# Design review: a minibinder against a TOBE domain-containing protein

The target was a TOBE domain-containing protein from Thermoflexus sp., or possibly one domain of it.

Target sequence: MDRGWRLRVIPLEIYRRPRNTFVATFIGSPPMNLLRCRFRSAEAVLVLEDGQIIAPGERREALRRAFRDGERLWLGVRPEHLALAEGPGPAHLAARVYAVEPLGVETLVTVQTDTDRISLRLSVDEPPVLREQVWVRIPVERALFFRESGELAL

Starting binder sequence: LSEEFLKYLKENIKDGIKKNLRLNKGKDPKEVEEKMMKDFKDFLKELKEEVKEENGDEKEAEKLLKMIEEIEEKFKKTLKKELSQ

Structure prediction before any mutation:
């Protein structure tokens, strides 16, 4: 895949598990999306700054062990792991399309919430972006979680 | 650790700085600058140590270390420029 040539120049460990949010902002094209959120331990959910809620699925017990109730953290997701969904869901984020840049075999889509700008890297095999209002599927099983300080925790 | 990775890192300095500044919008700019400088220098220090540990070829190691120093200087200049805007 075309993403593979960019991965060949980036050491795999730095790419897969950047030490902190700072390093994460330099690695990848585009770099990792970093979303500020709070952990609510009782419900085991992540609350984004715009109030939207992401259910972390199978990662919930790991999050409970790593984070206290109410703790601020960063949710890190790579653009190539995001997808557009047809509607709401437990790990879906409502957003507006900000830009669409066809790049041949891939399309770079930038979406916005009230508080965040998020990059998606869609394959040419994905359906075309036809609506301004979209749902972004967050692949919680592939996500990274950073402490508020920026250090990688999960 | 390769020459291609260091070239990639150098090319992405400005975008990385802009993203970090956006993530820290509303915070004291002087504190943000200091933390970003420290975090980047710590990252480059780790890269320098990796170069020294992995390379038996003294000439290649010297080349990579020089590239890392150039990256640090570009980061400093770019960060000051972005903060002045």
């Amino acid at each position: 895949m075309d993403r593979g040539w960019r991965l060949r120049v980036i050491p795999l460990e730095i790419y897969r598990r950047p030490r902190n949010t700072f390093v994460a902002t330099f690695i990848g094209s585009p770099p990792m999306n970093l979303l500020r959120c709070r952990f609510r331990s009782a419900e085991a959910v992540l609350v984004l700054e715009d109030g939207q809620i992401i259910a972390p699925g199978e990662r919930r017990e790991a999050l409970r062990r790593a984070f206290r109730d109410g703790e601020r953290l960063w949710l890190g997701v790579r653009p190539e792991h995001l997808a557009l969904a047809e509607g709401p869901g437990p790990a879906h984020l409502a957003a507006r399309v900000y830009a669409v840049e066809p790049l041949g075999v891939e399309t770079l889509v930038t979406v916005q919430t009230d508080t965040d700008r998020i990059s998606l890297r869609l394959s040419v095999d994905e359906p075309p972006v036809l609506r301004e209002q979209v749902w972004v599927r967050i692949p919680v099983e592939r996500a990274l979680f950073f402490r508020e300080s920026g250090e990688l925790a999960l | 650790l390769s020459e291609e990775f260091l070239k990639y890192l150098k090319e992405n300095i400005k975008d990385g700085i802009k993203k970090n500044l956006r993530l820290n919008k509303g915070k004291d700019p002087k504190e943000v600058e200091e933390k970003m400088m420290k975090d980047f220098k710590d990252f480059l220090k780790e890269l320098k140590e990796e170069v020294k540990e992995e390379n038996g070829d003294e000439k290649e190691a010297e080349k990579l270390l020089k590239m890392i120093e150039e990256i640090e200087e570009k980061f400093k200049k770019t960060l000051k420029k972005e903060l002045s805007q």

All structures and outcomes below came from computation, and none was measured in an experiment.

## Round 1: Histidine in place of Phe43

The first change put histidine in place of Phe43, a residue in the binder's second helix that rested against target Val23. The result was a large predicted loss, and the starting design remained the baseline. No reliable bound arrangement emerged, so the new contacts could not be read. A smaller, more polar ring may have been a poor partner for the hydrophobic valine.

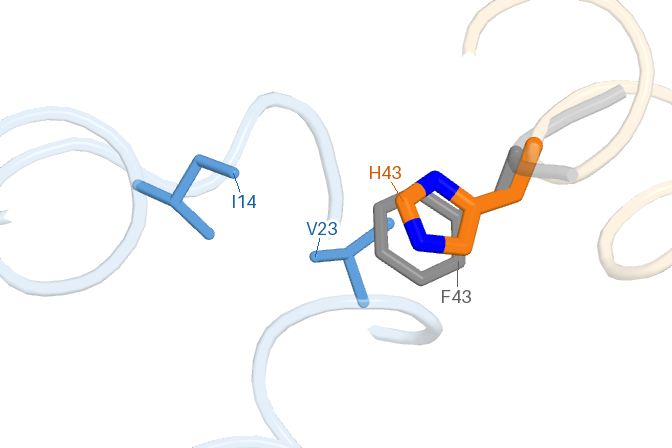
Histidine (orange) in place of binder Phe43 (gray), with target Ile14 and Val23 in blue. Only one of the repeated predictions is pictured each time, with dashes for its possible hydrogen bonds; the description keeps to bonds found in a majority of the models.

## Round 2: Valine in place of Ile17, asparagine in place of Asp39

The binder received valine in place of Ile17, which grazed target Phe26 from the first helix, and asparagine in place of Asp39, which lay against target Phe22 from the second. Predicted binding improved, and both changes entered the baseline.

Each new residue kept its predecessor's contact, while binder Leu9 eased away from target Phe26. A neutral amide may have suited the neighboring aromatic ring better than a carboxylate, but neither change was tested alone.

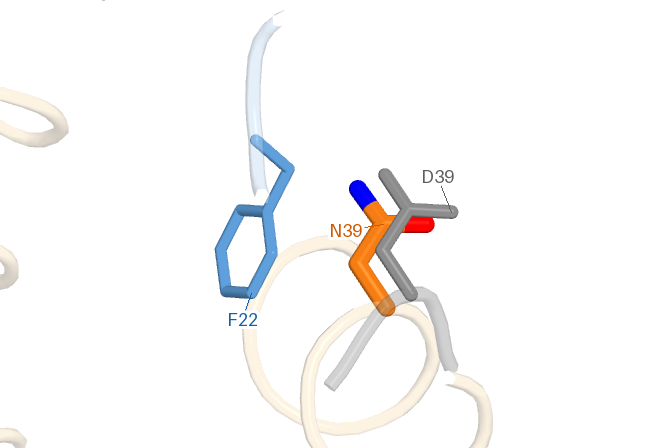
Asparagine in place of binder Asp39, shown with target Phe22.

## Round 3: Glutamine in place of Met36

Glutamine was tried in place of Met36, another residue of the binder's second helix that leaned on target Phe22. The variant was expected to be a weaker binder and was dropped. Glutamine still reached the ring, although binder Glu4 lost its contact with target Val9. Methionine's nonpolar side chain probably covered the aromatic surface better than an amide of similar length.

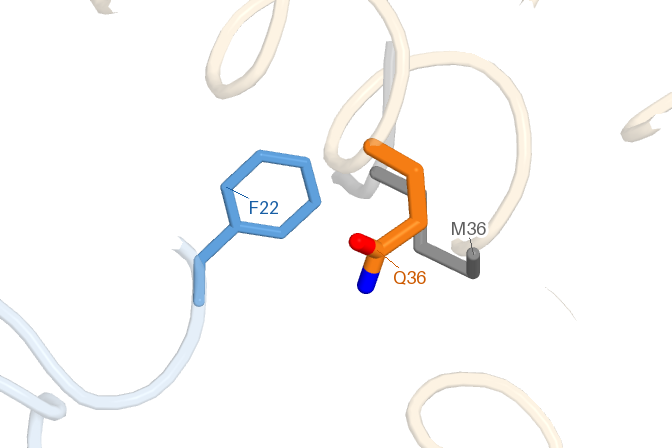
Glutamine in place of binder Met36, shown with target Phe22.

## Round 4: Glycine in place of Asn39

This round put glycine in place of binder Asn39, which sat against target Phe22. The change was computed to be unfavorable, so asparagine stayed. Glycine left that ring and only brushed target Asn20. New packing of binder Leu9 on target Phe26 and binder Phe43 on target Ile14 did not compensate. The position seemed to need a side chain, and glycine may also have loosened the helix.

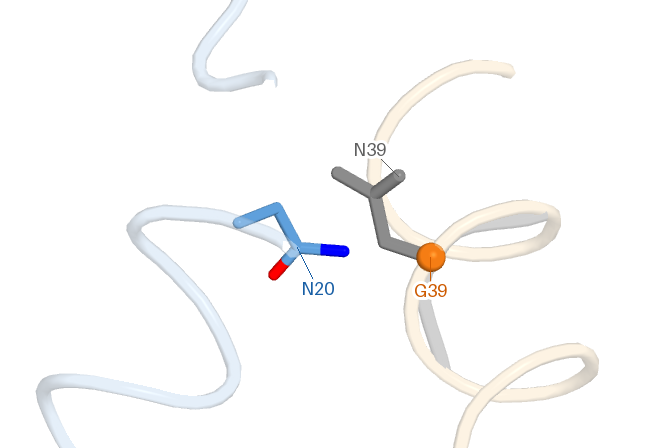
Glycine in place of binder Asn39 near target Asn20, with the previous binder overlaid on the new pose.

## Round 5: Tyrosine in place of Leu23

Tyrosine went in place of Leu23, late in the binder's first helix. The leucine touched target Trp74, and its backbone formed a hydrogen bond with target Arg36. This design ranked worse than the baseline and was set aside.

Tyrosine kept both interactions, added packing against target Thr25 and Leu34, and hydrogen-bonded to the latter's backbone. These richer contacts did not explain the loss, though the rigid ring may have fitted less comfortably.

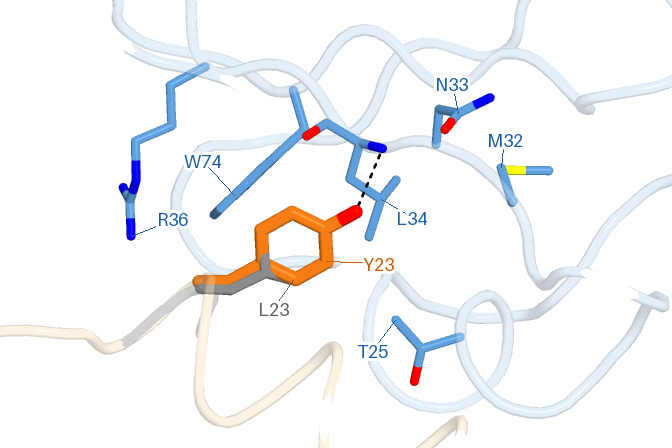
Tyrosine in place of binder Leu23, with target residues including Thr25, Leu34, Arg36 and Trp74.

## Round 6: Glycine in place of Val17

The binder's first helix took glycine in place of Val17, which had only a glancing contact with target Phe26. Predicted binding was reduced, and valine was retained. The faint contact persisted, but binder Glu4 came away from target Val9. With so little altered locally, the cost may have lain in helix stability or the binder's internal packing.

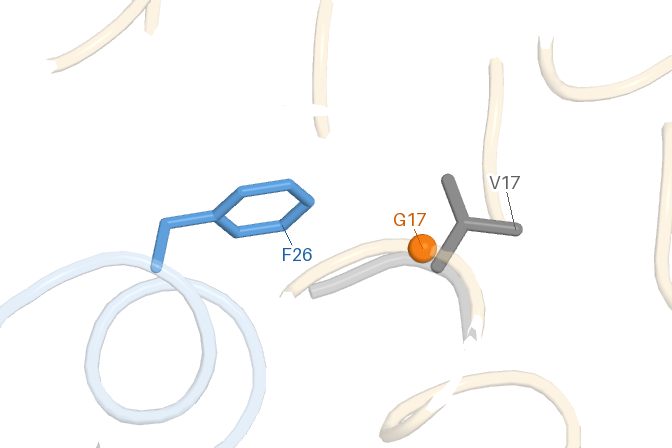
Glycine in place of binder Val17, shown with target Phe26.

## Round 7: Tyrosine in place of Lys19

Tyrosine was introduced in place of Lys19, which met target Thr25 from the binder's first helix. This variant was expected to be a stronger binder and became the baseline.

The tyrosine held on to Thr25, added packing against target Pro31, and formed hydrogen bonds to the backbone of target Met32 and Leu34. It probably suited this mixed surface by offering a flat ring to the proline and a hydroxyl to the exposed main chain.

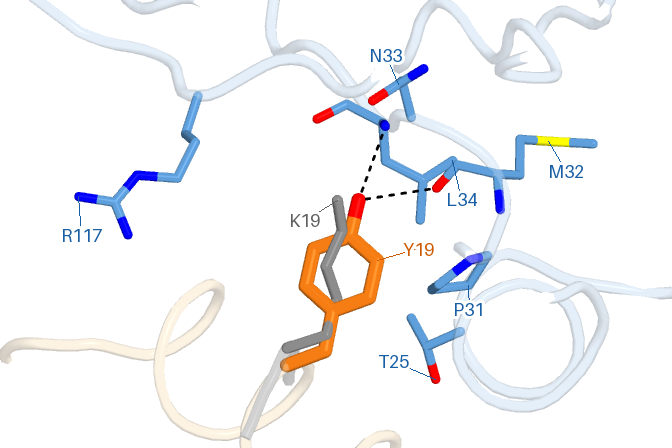
Tyrosine in place of binder Lys19, with target residues including Thr25, Pro31, Met32 and Leu34.

## Round 8: Alanine in place of Leu23

Next came alanine in place of binder Leu23, whose side chain met target Trp74 and whose backbone bonded to target Arg36. The change was computed to be strongly unfavorable and was discarded. Alanine made no lasting contact with the target, and binder Tyr19 lost its hydrogen bond to target Met32. Leucine's bulk apparently helped seat this whole stretch of helix.

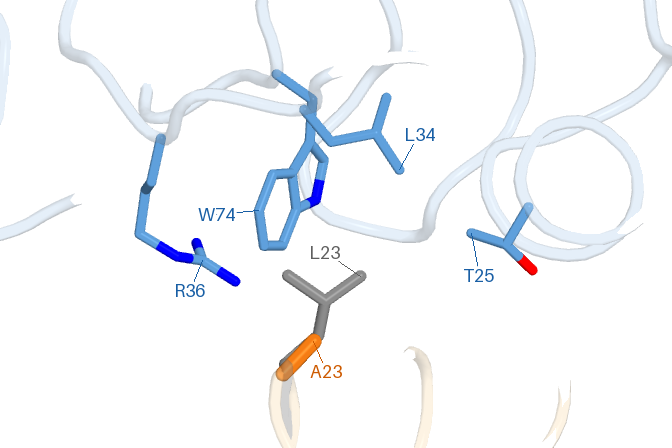
Alanine in place of binder Leu23, with target Thr25, Leu34, Arg36 and Trp74.

## Round 9: Leucine in place of Lys27

A binder loop received leucine in place of Lys27, whose positive charge lay near that of target Arg36. Predicted binding was essentially unchanged, and the baseline kept its lysine. Leucine found no stable partner, while binder Arg22 came close to the similarly charged target Arg117. One repulsion may have replaced another, or the original may have mattered little.

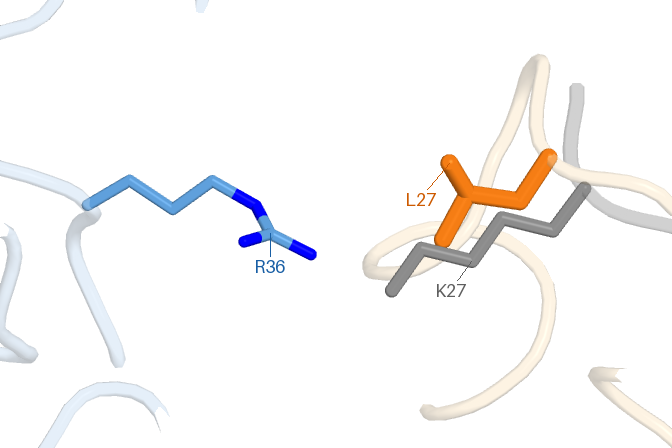
Leucine in place of binder Lys27, shown with target Arg36.

## Round 10: Glutamine in place of Tyr8, lysine in place of Gly16

Two changes fell in the binder's first helix: glutamine in place of Tyr8 and lysine in place of Gly16. The tyrosine had contacted target Ile10 and hydrogen-bonded to the backbone of target Gly28, while the glycine had skimmed target Thr25 and Phe26. Together they gave a predicted loss, and neither was kept.

Gln8 lay against target Trp5 and Val9. Lys16 bonded to the backbone of target Thr25 and Gly28 and rested on Phe26. Binder Phe5 and Asn12 also reached target Trp5, and binder Leu9 regained target Phe26. However, Phe5 left target Ile14, and binder Tyr19 lost its hydrogen bonds. The helix had probably shifted, though neither change could be blamed alone.

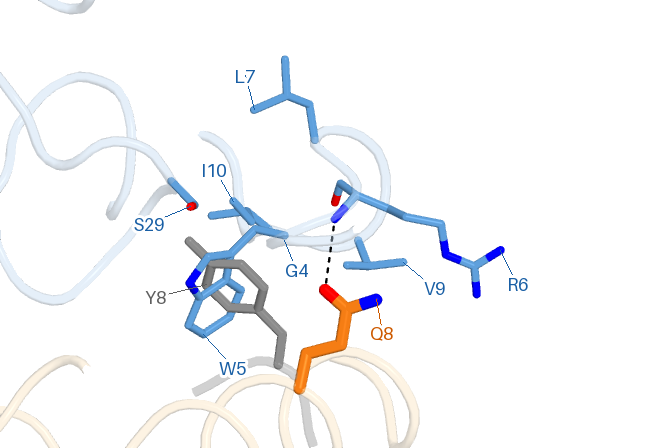
Glutamine in place of binder Tyr8, with target residues including Trp5, Val9 and Ile10.

## Round 11: Phenylalanine in place of Leu9 and Met36

Phenylalanine went in place of both binder Leu9, which lightly touched target Phe26 from the first helix, and binder Met36, which covered target Phe22. The pair ranked worse, leaving the baseline as it was. Phe9 pressed against target Phe26 and Ile27, and Phe36 stayed on Phe22. The contacts offered no clear cause, although either ring might have crowded the interface.

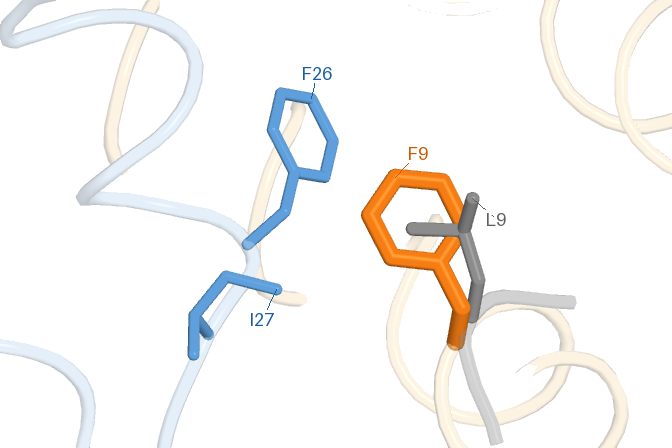
Phenylalanine in place of binder Leu9, with target Phe26 and Ile27.

## Round 12: Arginine in place of Lys35

Arginine was tested in place of Lys35, a residue in the binder's second helix that just reached target Ser149. The design ranked about level with the baseline and was not adopted. Arginine formed no persistent target contact, suggesting that this peripheral position contributed little with either basic side chain.

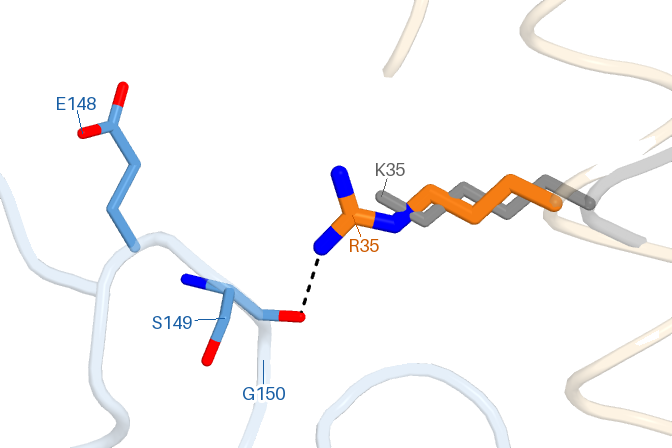
Arginine in place of binder Lys35, with target Glu148, Ser149 and Gly150.

## Round 13: Threonine in place of Ser2, arginine in place of Gly16

This round combined threonine in place of Ser2, in the binder's opening loop, with arginine in place of binder Gly16. The serine had made marginal contact with target Val9, and the glycine with target Thr25 and Phe26. Predicted binding fell, and both changes were dropped.

Threonine remained just as marginal. Arginine hydrogen-bonded to the backbone of target Thr25, Phe26 and Gly28 and lay along Phe26 and Pro31. Confining a long, charged side chain here may have cost more than those bonds returned. That would also fit round 10, but position 16 was never changed alone.

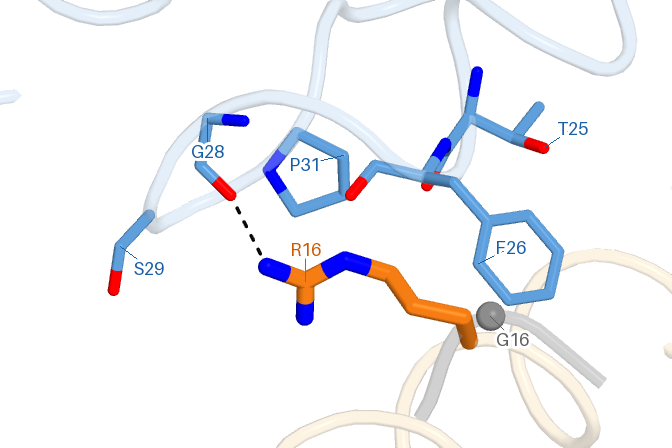
Arginine in place of binder Gly16, with target residues including Thr25, Phe26, Gly28 and Pro31.

## Round 14: Methionine in place of Phe40

The binder's second helix took methionine in place of Phe40, which sat against target Phe22 and Phe26. The change was computed to be favorable and was carried into the baseline.

Methionine kept both partners. Binder Ile13 now met target Phe26 and binder Leu23 met target Leu34, although binder Arg22 approached the like charge of target Arg117. A flexible hydrophobic chain may have let the helices settle more closely around the target's rings.

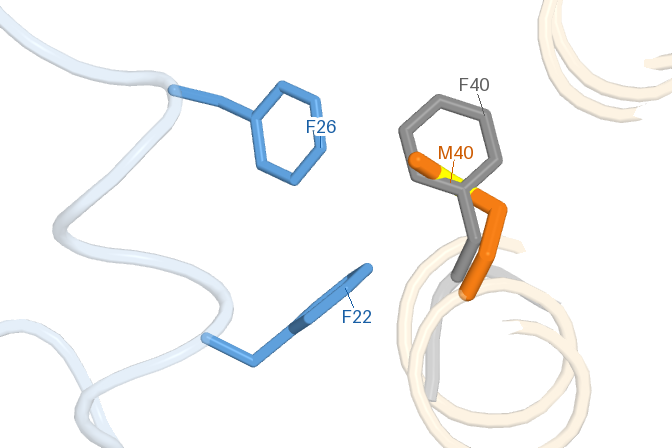
Methionine in place of binder Phe40, with target Phe22 and Phe26.

## Round 15: Arginine in place of Glu4, aspartate in place of Phe43

The binder was given arginine in place of Glu4, which leaned on target Val9 from the first helix, and aspartate in place of Phe43, which contacted target Val23. The resulting design was expected to be a weaker binder, so the baseline stood.

Arg4 only grazed Val9. Asp43 still touched Val23 and gained a salt bridge to target Arg19 and a hydrogen bond to target Asn20, while binder Leu23 lost target Leu34. As in round 1, a polar residue may have been a poor substitute for the phenyl ring, though Arg4 could have shared responsibility.

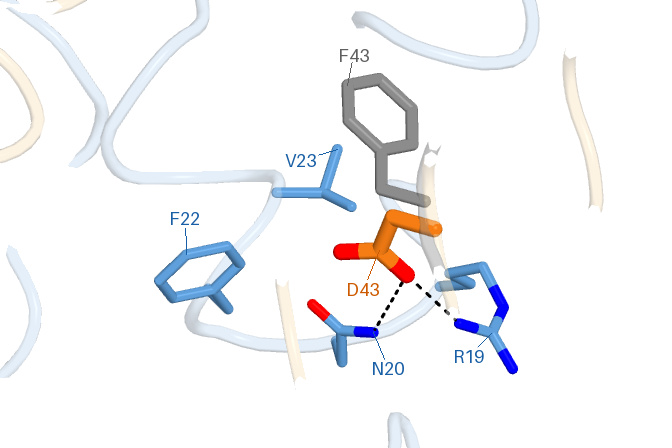
Aspartate in place of binder Phe43, with target Arg19, Asn20, Phe22 and Val23.

## Round 16: Tyrosine in place of Leu9

Tyrosine was put in place of binder Leu9, which lay just within reach of target Phe26. A predicted loss followed, and leucine stayed. Tyrosine packed against target Phe26 and Ile27, and binder Tyr8 also reached Ile27, but binder Glu46 no longer packed against target Arg19. Together with round 11, this suggested that a ring here added local contact at the expense of the overall fit.

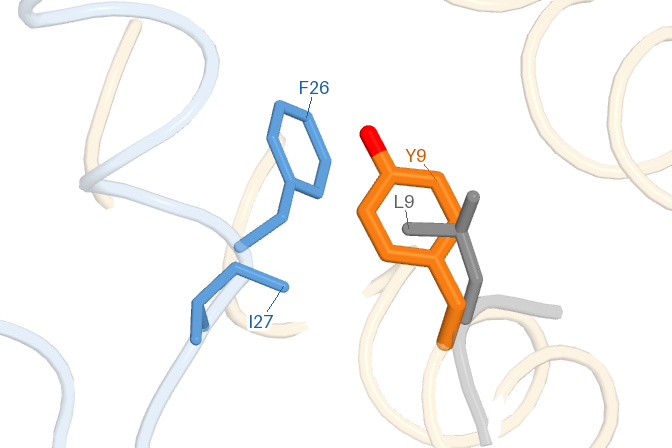
Tyrosine in place of binder Leu9, with target Phe26 and Ile27.

## Round 17: Aspartate in place of Leu23

Aspartate went in place of binder Leu23, which by then touched target Leu34 and Trp74 and kept its backbone bond to target Arg36. Predicted binding was sharply reduced, and the change was rejected.

Aspartate scarcely reached Arg36 or Trp74. Binder Ile13 left target Phe26, and binder Tyr19 lost its bond to Leu34. Binder Asn12 gained a bond to the Phe26 backbone and binder Arg22 moved clear of target Arg117, but neither made up the difference. As with alanine, removing a hydrophobic anchor probably unseated the helix.

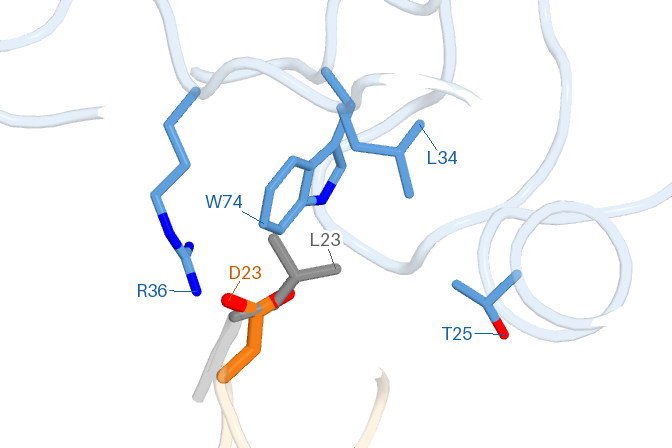
Aspartate in place of binder Leu23, with target Thr25, Leu34, Arg36 and Trp74.

## The final design

The best design came from round 14. It carried valine in place of Ile17, tyrosine in place of Lys19, asparagine in place of Asp39 and methionine in place of Phe40. It ranked far better than the start, and its interface was predicted with confidence.

Final binder sequence: LSEEFLKYLKENIKDGVKYNLRLNKGKDPKEVEEKMMKNMKDFLKELKEEVKEENGDEKEAEKLLKMIEEIEEKFKKTLKKELSQ

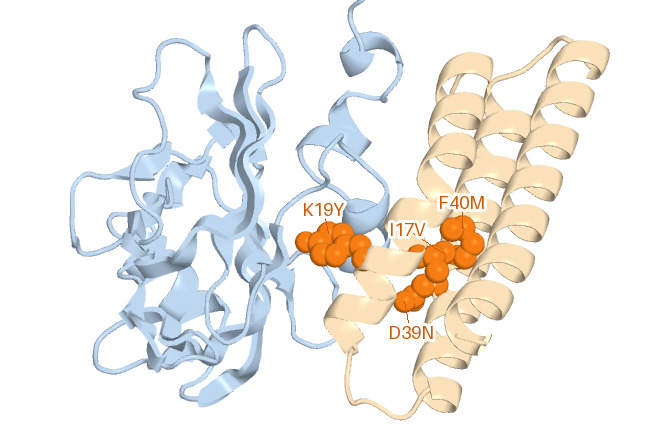
The final complex, with the target in pale blue, the binder in pale orange and side chains that differ from the start as orange spheres.

## What the predictions favored

The modelled interface centered on target Phe22 and Phe26, covered by binder Ile13, Asn20, Met36, Asn39, Met40 and Phe75. The predictions favored flexible hydrophobic side chains here, with methionine preferred to phenylalanine at position 40 and to glutamine at 36. Val17 and Asn39 helped as a pair, and each outranked glycine. Against target Val23, designs with phenylalanine at binder position 43 fared best.

Along the binder's first helix, the predictions favored tyrosine at 19, for target Pro31 and the nearby backbone, and a medium-sized hydrophobic residue, leucine, at 23, for target Leu34 and Trp74. Binder Glu4, Phe5 and Tyr8 covered the patch around target Val9, and binder Glu46 paired with target Arg19, although none of these was tested alone. Changes at binder positions 27 and 35 made little difference.

The predictions argued against a small, acidic or aromatic residue at binder position 23, glycine at 17 or 39, and an aromatic ring at 9. They also disfavored polar residues at 43 and, less certainly, long basic ones at 16. Extra contacts often accompanied a predicted loss, so a new contact was best judged alongside how well the existing anchors held.